Researcher: The target is a four helix bundle protein from Persicimonas caeni: MRYKRKYTRPHENWVIWKLAMTLCGLTYRITKQIPRDEMWGLQSQMRRAAVSIPSYIAEGAAKGTSRQLRKFLYDSRASLSELETQLKICDDIGFIHAKDIDSAYRVIDNLSPALQAFITSVEGQIKT

The starting nanobody, numbered sequentially along its chain, is: EVQLVESGGGLVQAGGSLRLSCVASGITLRYSILAWYRQPPGNERDWVATIVQDLAFYADSVKGRFTVSRDNAKNTLYLQMNSLEPEDTATYYCWDLFKTIWGQGTLVTVSS

This is the structural model for those sequences.
């Protein structure tokens, strides 16, 4: 039986957090294909980047100001760019099957514009 | 003072359509991140849809049937609900992410 939490944080309903959590789980699954001699190299780096994306969103949401939220959304976007590059590396080298790379890109295609739209809205809030 | 006021709820037969409105005051909708939630009788609030800039996102249970939109000139958020089913019966709330405020809700009842 699963423990039922008394409440959930507001950011847990944010589409960018949900998409980021999906990407994180997918990244852990597909990076199992990376050779073991990269366990402390590329595999570890990709998993760290993947975890950082939703973590920065959650941290920004918890800070309570638009300026702090913007800062952490920028950090999340940077981690997404890093992971996207690492996925391209895995695709080019052949560490991860093309089908799984494509699945990750489909999630990124939803997450990246959503994250940018959130940033645009936060920037508008700061200006006003 | 920031306020969100929902309207447009009512009784509708299954298969019917309804459009909800959420009128905002004290905020600029253009830079808001807005969402619709619903609370079925005796249940927790469920996410329905979010609009941010020109992008809209939907829960799987309403995708293809509901459309979220906004009119920045009227400072109004809309939810167009088509092909309504009895399980869509709930009080519908609009939510502003940055102000962390809810409206009072508008009841939608879908009868078979």

Modeller: All structures and effects on binding here are computed from a model's assessment of the interface, not measured.

Researcher: Round one is Q53F, in the binder's CDR2. What happens?

Modeller: It is predicted to diminish binding sharply. The binder's Gln53 rests against target Ala117 and Thr120 and hydrogen bonds to Ser121. With phenylalanine, no reliable pose emerges, perhaps because the ring cannot make that bond. The starting design remains the template.

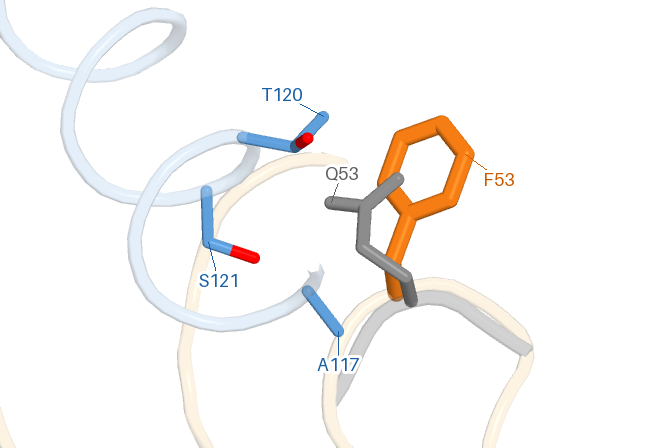
Q53F beside target Ala117, Thr120 and Ser121, with the old side chain gray, the new one orange and target residues blue. The close-ups each come from a single predicted structure, whose polar contacts are dashed; a bond that most other predictions lack is treated as absent in the text.

Researcher: Round two combines Y31H and S32E in CDR1 with L97D and T100M in CDR3.

Modeller: Together they are predicted to boost binding. Binder Glu32 hydrogen bonds to target Gln125, which serine only grazed, and Met100 reaches target Pro10, where threonine had no lasting contact. His31 keeps the backbone bond to target Gln125, while Asp97 stays against target Trp14 but loses Phe118. The longer side chains at 32 and 100 may help, though no edit is isolated. All four enter the template.

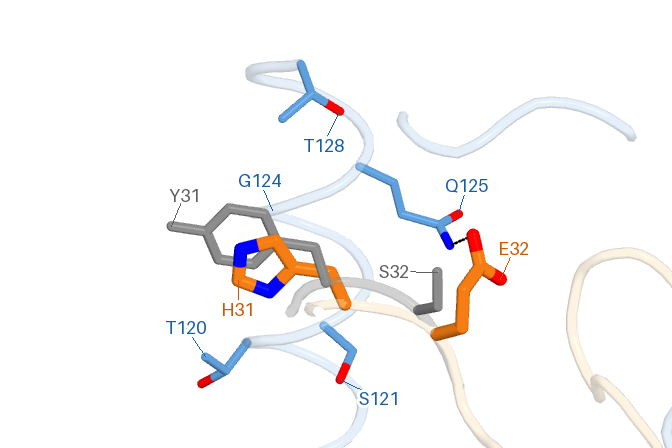
Y31H and S32E near target Ser121, Gly124, Gln125 and Thr128.

Researcher: What about Q53L with M100L?

Modeller: That pair is predicted to diminish binding greatly. Binder Leu53 still meets target Ala117 and Thr120, and Leu100 still meets target Pro10. The visible loss is the hydrogen bond to target Ser121, suggesting that glutamine's amide matters, although M100L may contribute.

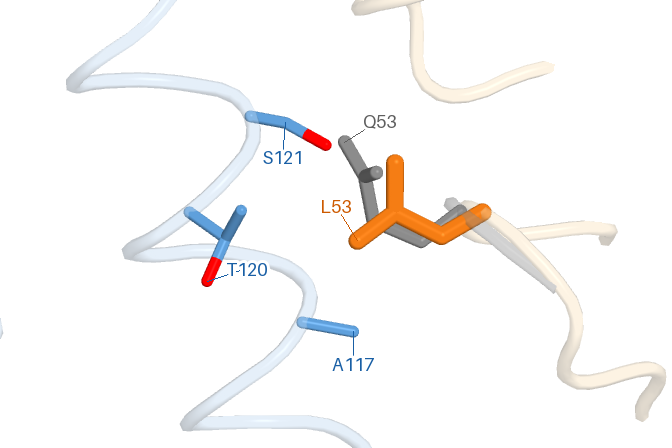
Q53L beside target Ala117, Thr120 and Ser121.

Researcher: Round four tries F57G and D97T.

Modeller: Predicted binding is much diminished. In the template, Phe57 covers target Val15, Leu19 and Ala114, and Asp97 lies against target Trp14. The variant cannot be placed with confidence. Glycine plausibly leaves that nonpolar patch uncovered, but the two effects cannot be separated.

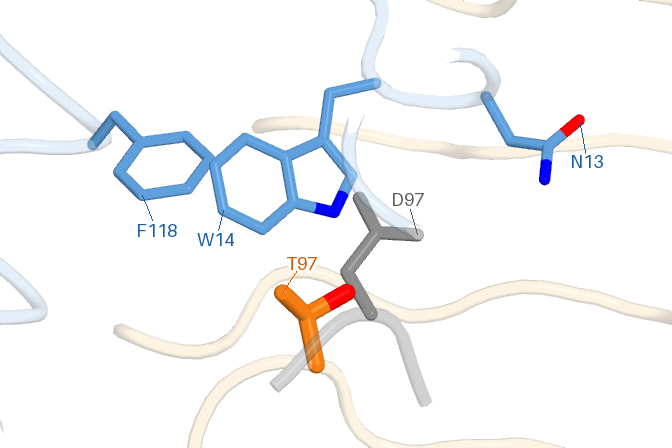
D97T near target Asn13, Trp14 and Phe118.

Researcher: And I33R alone?

Modeller: It is expected to diminish binding severely. Binder Ile33 sits against target Phe118 and Ser121, and arginine leaves the pose uncertain. A long, charged side chain probably fits poorly against that aromatic ring.

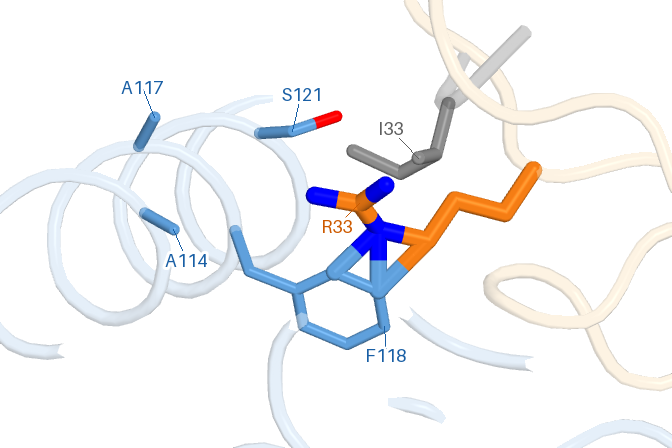
I33R among target Ala114, Ala117, Phe118 and Ser121.

Researcher: Round six pairs V52I with F98L.

Modeller: The prediction is a boost to binding. Binder Ile52 keeps valine's contacts with target Ala117 and Phe118, using one more carbon. Leu98 retains target Phe118, Val122 and Gln125 while losing Ser121, and binder Asp97 gains a backbone hydrogen bond to target Trp14. The two aliphatic side chains may fit better around Phe118, though neither can take the credit alone. Both join the template.

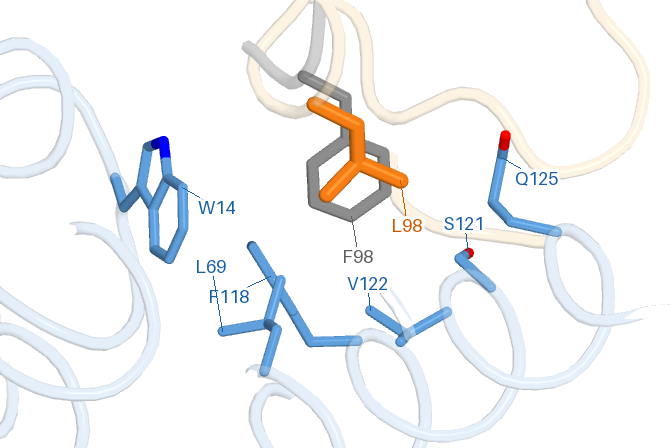
F98L near target Phe118, Ser121, Val122 and Gln125.

Researcher: Next come I33T, T50S, F57L and K99F.

Modeller: These are predicted to diminish binding strongly. Binder Thr33 only brushes target Phe118, where isoleucine was well seated. Leu57 meets target Asn110 instead of Val15 and Ala114, and Phe99 loses lysine's hydrogen bond to target Gln125. Ser50 still touches target Val15. Thinner nonpolar coverage is one likely cause.

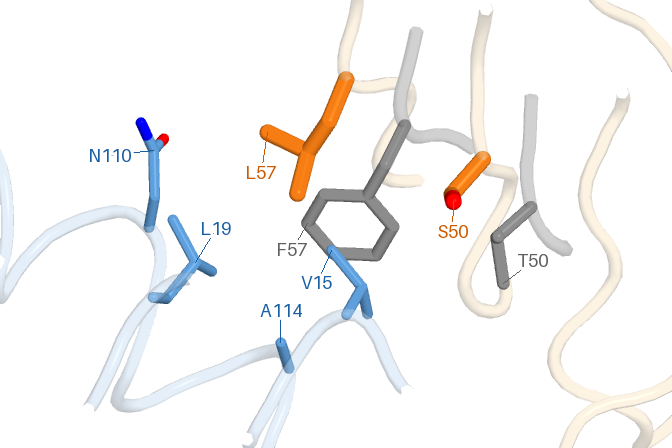
F57L and T50S near target Val15, Leu19, Asn110 and Ala114.

Researcher: How do I52V and L98A fare?

Modeller: Modelled binding is greatly diminished, and there is no dependable pose. Both edits shorten binder side chains that contact target Phe118. Valine at 52 was compatible with earlier templates, so suspicion falls on Ala98, probably too short to span target Phe118, Val122 and Gln125.

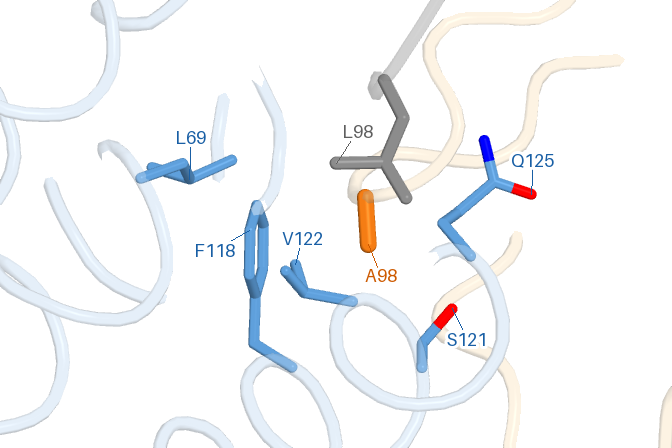
L98A beside target Phe118, Val122 and Gln125.

Researcher: Round nine is I33V with I52M.

Modeller: They are predicted to diminish binding. Both binder positions leave target Phe118 as the nanobody adopts a different pose: Val33 meets target Gly64, and Met52 meets target Ala61, Gly64, Thr65 and Leu69. Since both edits remain hydrophobic, shape seems to matter too.

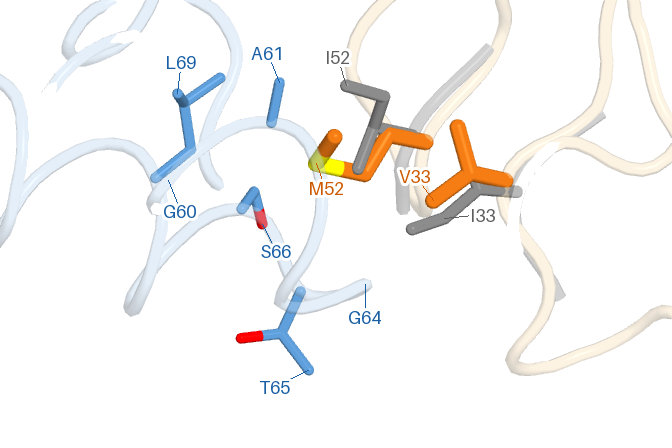
I52M and I33V near target Ala61, Gly64, Thr65 and Leu69, with the old binder overlaid on the new pose.

Researcher: What do D97G and M100G do?

Modeller: They diminish predicted binding markedly, leaving no trustworthy placement. The binder gives up the side chains that lay against target Trp14 and Pro10, and two glycines may also make CDR3 too flexible.

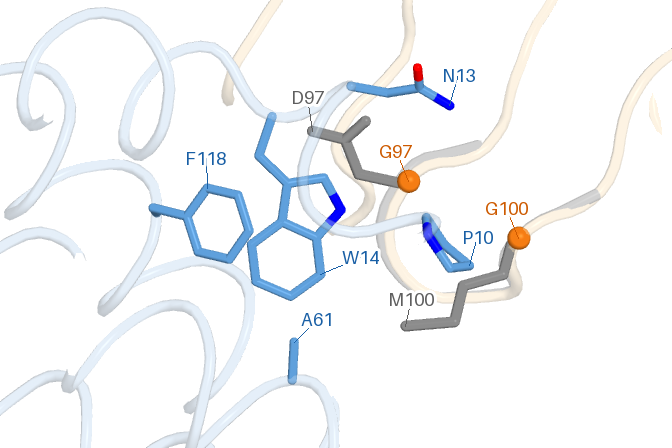
D97G and M100G overlaid on the template's pose, near target Pro10, Trp14 and Phe118.

Researcher: Round eleven brings F57Y and K99Y.

Modeller: Binding is predicted to diminish steeply. The template's Phe57 contacts target Val15 and Ala114, and its Lys99 hydrogen bonds to target Gln125. The variant's pose is unresolved. A hydroxyl may be unwelcome on that nonpolar patch, or losing lysine may be costly.

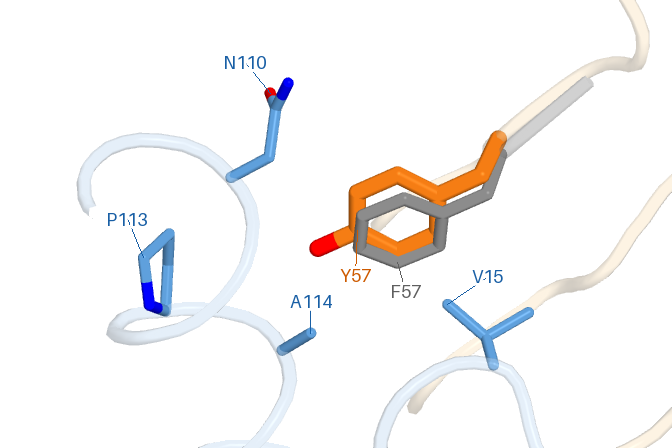
F57Y overlaid on the template's pose, near target Val15, Asn110 and Ala114.

Researcher: And E32Y, I52T, D97N and K99L together?

Modeller: That set is expected to diminish binding greatly, and it yields no convincing pose. It replaces both binder side chains that hydrogen bond to target Gln125, puts a polar threonine by target Ala117 and Phe118, and removes the charge beside target Trp14. Any of these could contribute.

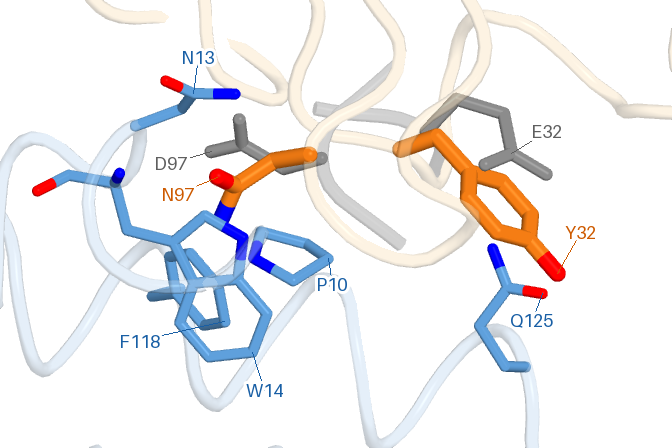
D97N and E32Y overlaid on the template's pose, near target Trp14, Phe118 and Gln125.

Researcher: Round thirteen is I33P.

Modeller: This edit is predicted to boost binding. Binder Pro33 touches target Phe118 and Ser121, just as isoleucine did. Elsewhere, binder Trp47 gains target Lys18 and Asp97 gains target Phe118. Binder His31 trades its contacts with target Ser121, Gly124 and Gln125 for a backbone hydrogen bond to Ser121. Proline restricts the backbone, so it may hold CDR1 in a shape that seats the binder better. It enters the template.

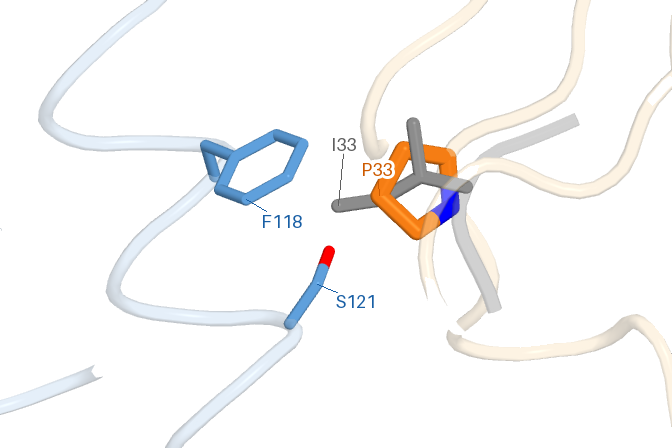
I33P beside target Phe118 and Ser121.

Researcher: What about D97G by itself?

Modeller: Computed binding is sharply diminished, with the pose in doubt. Binder Asp97 lies against target Trp14 and Phe118 and has a backbone hydrogen bond to Trp14. Glycine could in principle keep a backbone bond, so lost packing or added flexibility seems the likelier cause.

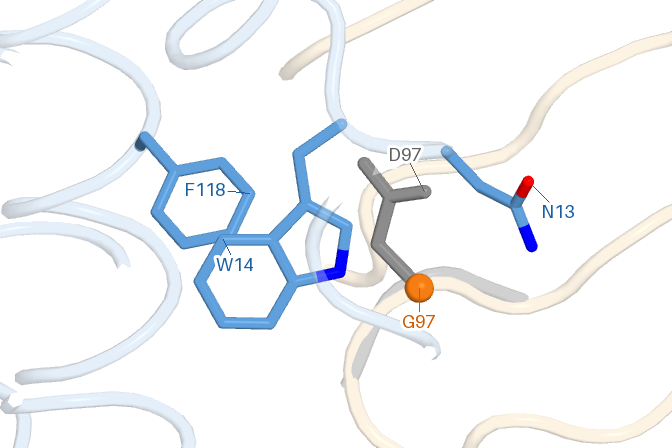
D97G overlaid on the template's pose, near target Asn13, Trp14 and Phe118.

Researcher: Round fifteen combines H31R, P33V, I52M and M100D.

Modeller: They are predicted to diminish binding heavily, and no clear pose results. The binder's His31 bonded to target Ser121, Pro33 and Ile52 met target Phe118, and Met100 covered target Pro10 and Trp14. Reshaping the Phe118 contacts while putting a charge on that nonpolar surface may be responsible.

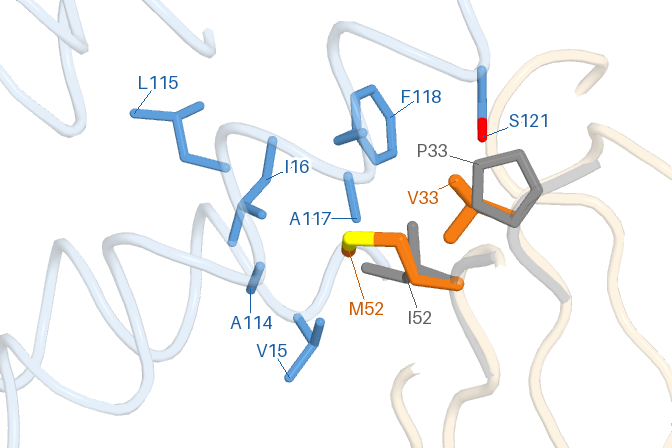
I52M and P33V overlaid on the template's pose, near target Ala117, Phe118 and Ser121.

Researcher: Then Q53D with K99E?

Modeller: The prediction is greatly diminished binding. In a different pose, binder Asp53 leaves glutamine's site at target Ala117, Thr120 and Ser121 for Thr65 and Ser66, hydrogen bonding to the latter. Glu99 has no stable partner, where lysine grazed target Gln125. Aspartate may be too short to replace glutamine, and the added negative charge could also matter.

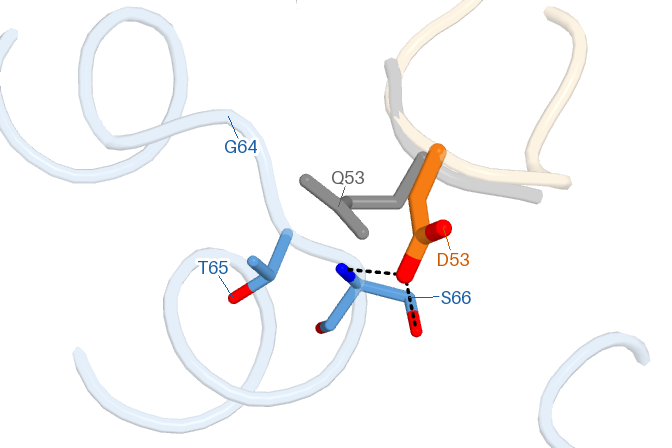
Q53D near target Gly64, Thr65 and Ser66, with the old binder overlaid on the new pose.

Researcher: Round seventeen is W95Y, in CDR3.

Modeller: It is predicted to diminish binding. Binder Trp95 spans target Pro10 and Asn13. Tyrosine keeps Asn13 and adds a hydrogen bond to it but loses Pro10, so the broader ring appears to be worth more than the new bond.

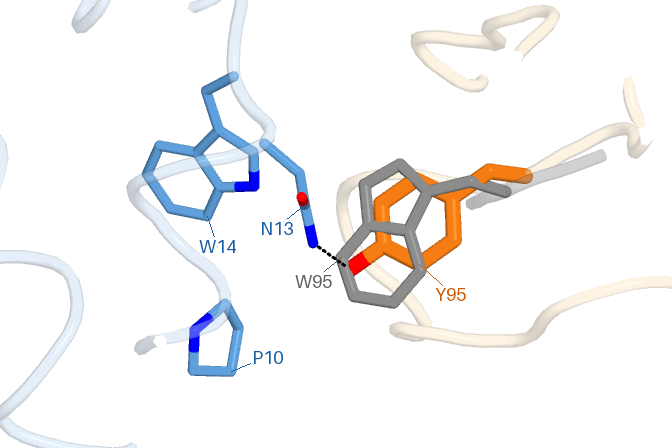
W95Y beside target Pro10, Asn13 and Trp14.

Researcher: What does F57D do?

Modeller: It strongly diminishes modelled binding. Binder Phe57 covers target Val15, Asn110 and Ala114, whereas aspartate only skims Val15 and Lys18. A small, charged group is probably a poor match for this largely nonpolar patch.

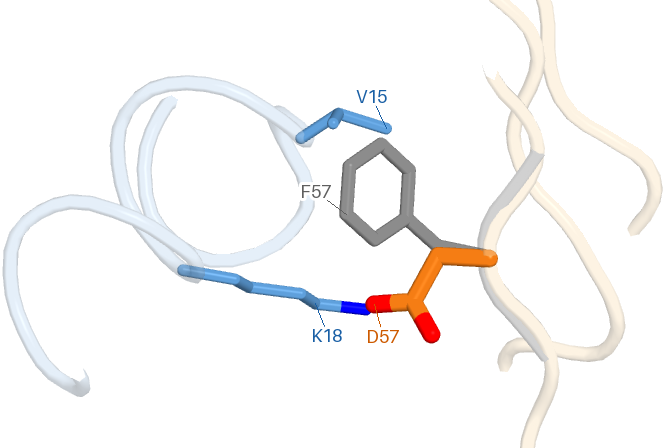
F57D near target Val15 and Lys18, with the old binder overlaid on the new pose.

Researcher: Round nineteen has E32S, P33V, Q53R and F57L.

Modeller: These are predicted to diminish binding severely, with no credible pose. They replace the binder's hydrogen bonding side chains at target Gln125 and Ser121, its proline at target Phe118 and its ring at target Val15. The contacts cannot show which loss matters most.

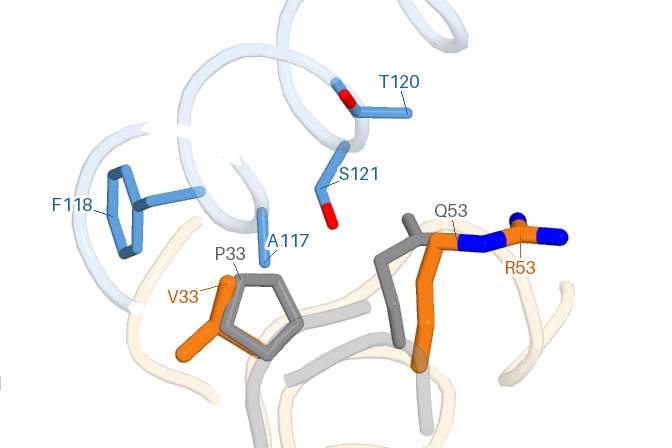
Q53R and P33V overlaid on the template's pose, near target Ala117, Phe118, Thr120 and Ser121.

Researcher: Which design is best overall?

Modeller: The template from round thirteen, carrying Y31H, S32E, I33P, V52I, L97D, F98L and T100M. Together they are predicted to boost binding greatly over the start, with a confidently modelled interface. Its sequence is: EVQLVESGGGLVQAGGSLRLSCVASGITLRHEPLAWYRQPPGNERDWVATIIQDLAFYADSVKGRFTVSRDNAKNTLYLQMNSLEPEDTATYYCWDDLKMIWGQGTLVTVSS

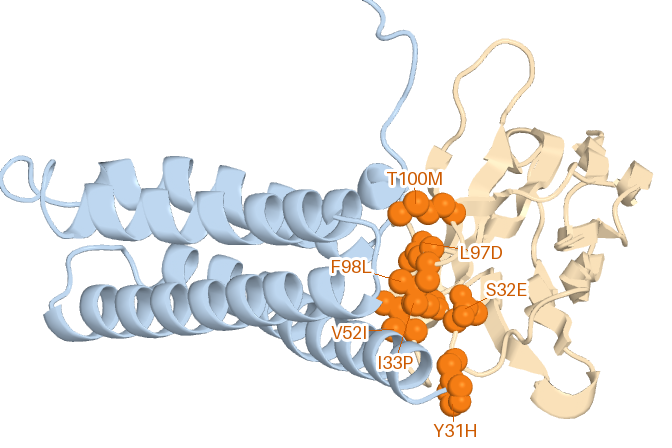
The whole final complex, with the target pale blue, the binder pale orange and side chains that differ from the start as orange spheres.

Researcher: So what does this target want from a binder?

Modeller: The predictions favor closely fitted nonpolar side chains around target Phe118, supplied by binder Pro33, Ile52 and Leu98. They also favor broad hydrophobic cover nearby, with binder Phe57 and Trp47 on target Val15, and binder Trp95 and Met100 on target Pro10.

The favored polar contacts run from binder Gln53 to target Ser121 and from binder Glu32 to target Gln125, with binder Asp97 against target Trp14. Among the gains, only proline's is isolated; the others come in groups.

The predictions argue against replacing the binder's Gln53, putting arginine at 33, aspartate at 57 or glycine at 97, or shrinking Trp95, and probably against cutting Leu98 to alanine. A new hydrogen bond does not necessarily repay lost nonpolar contact.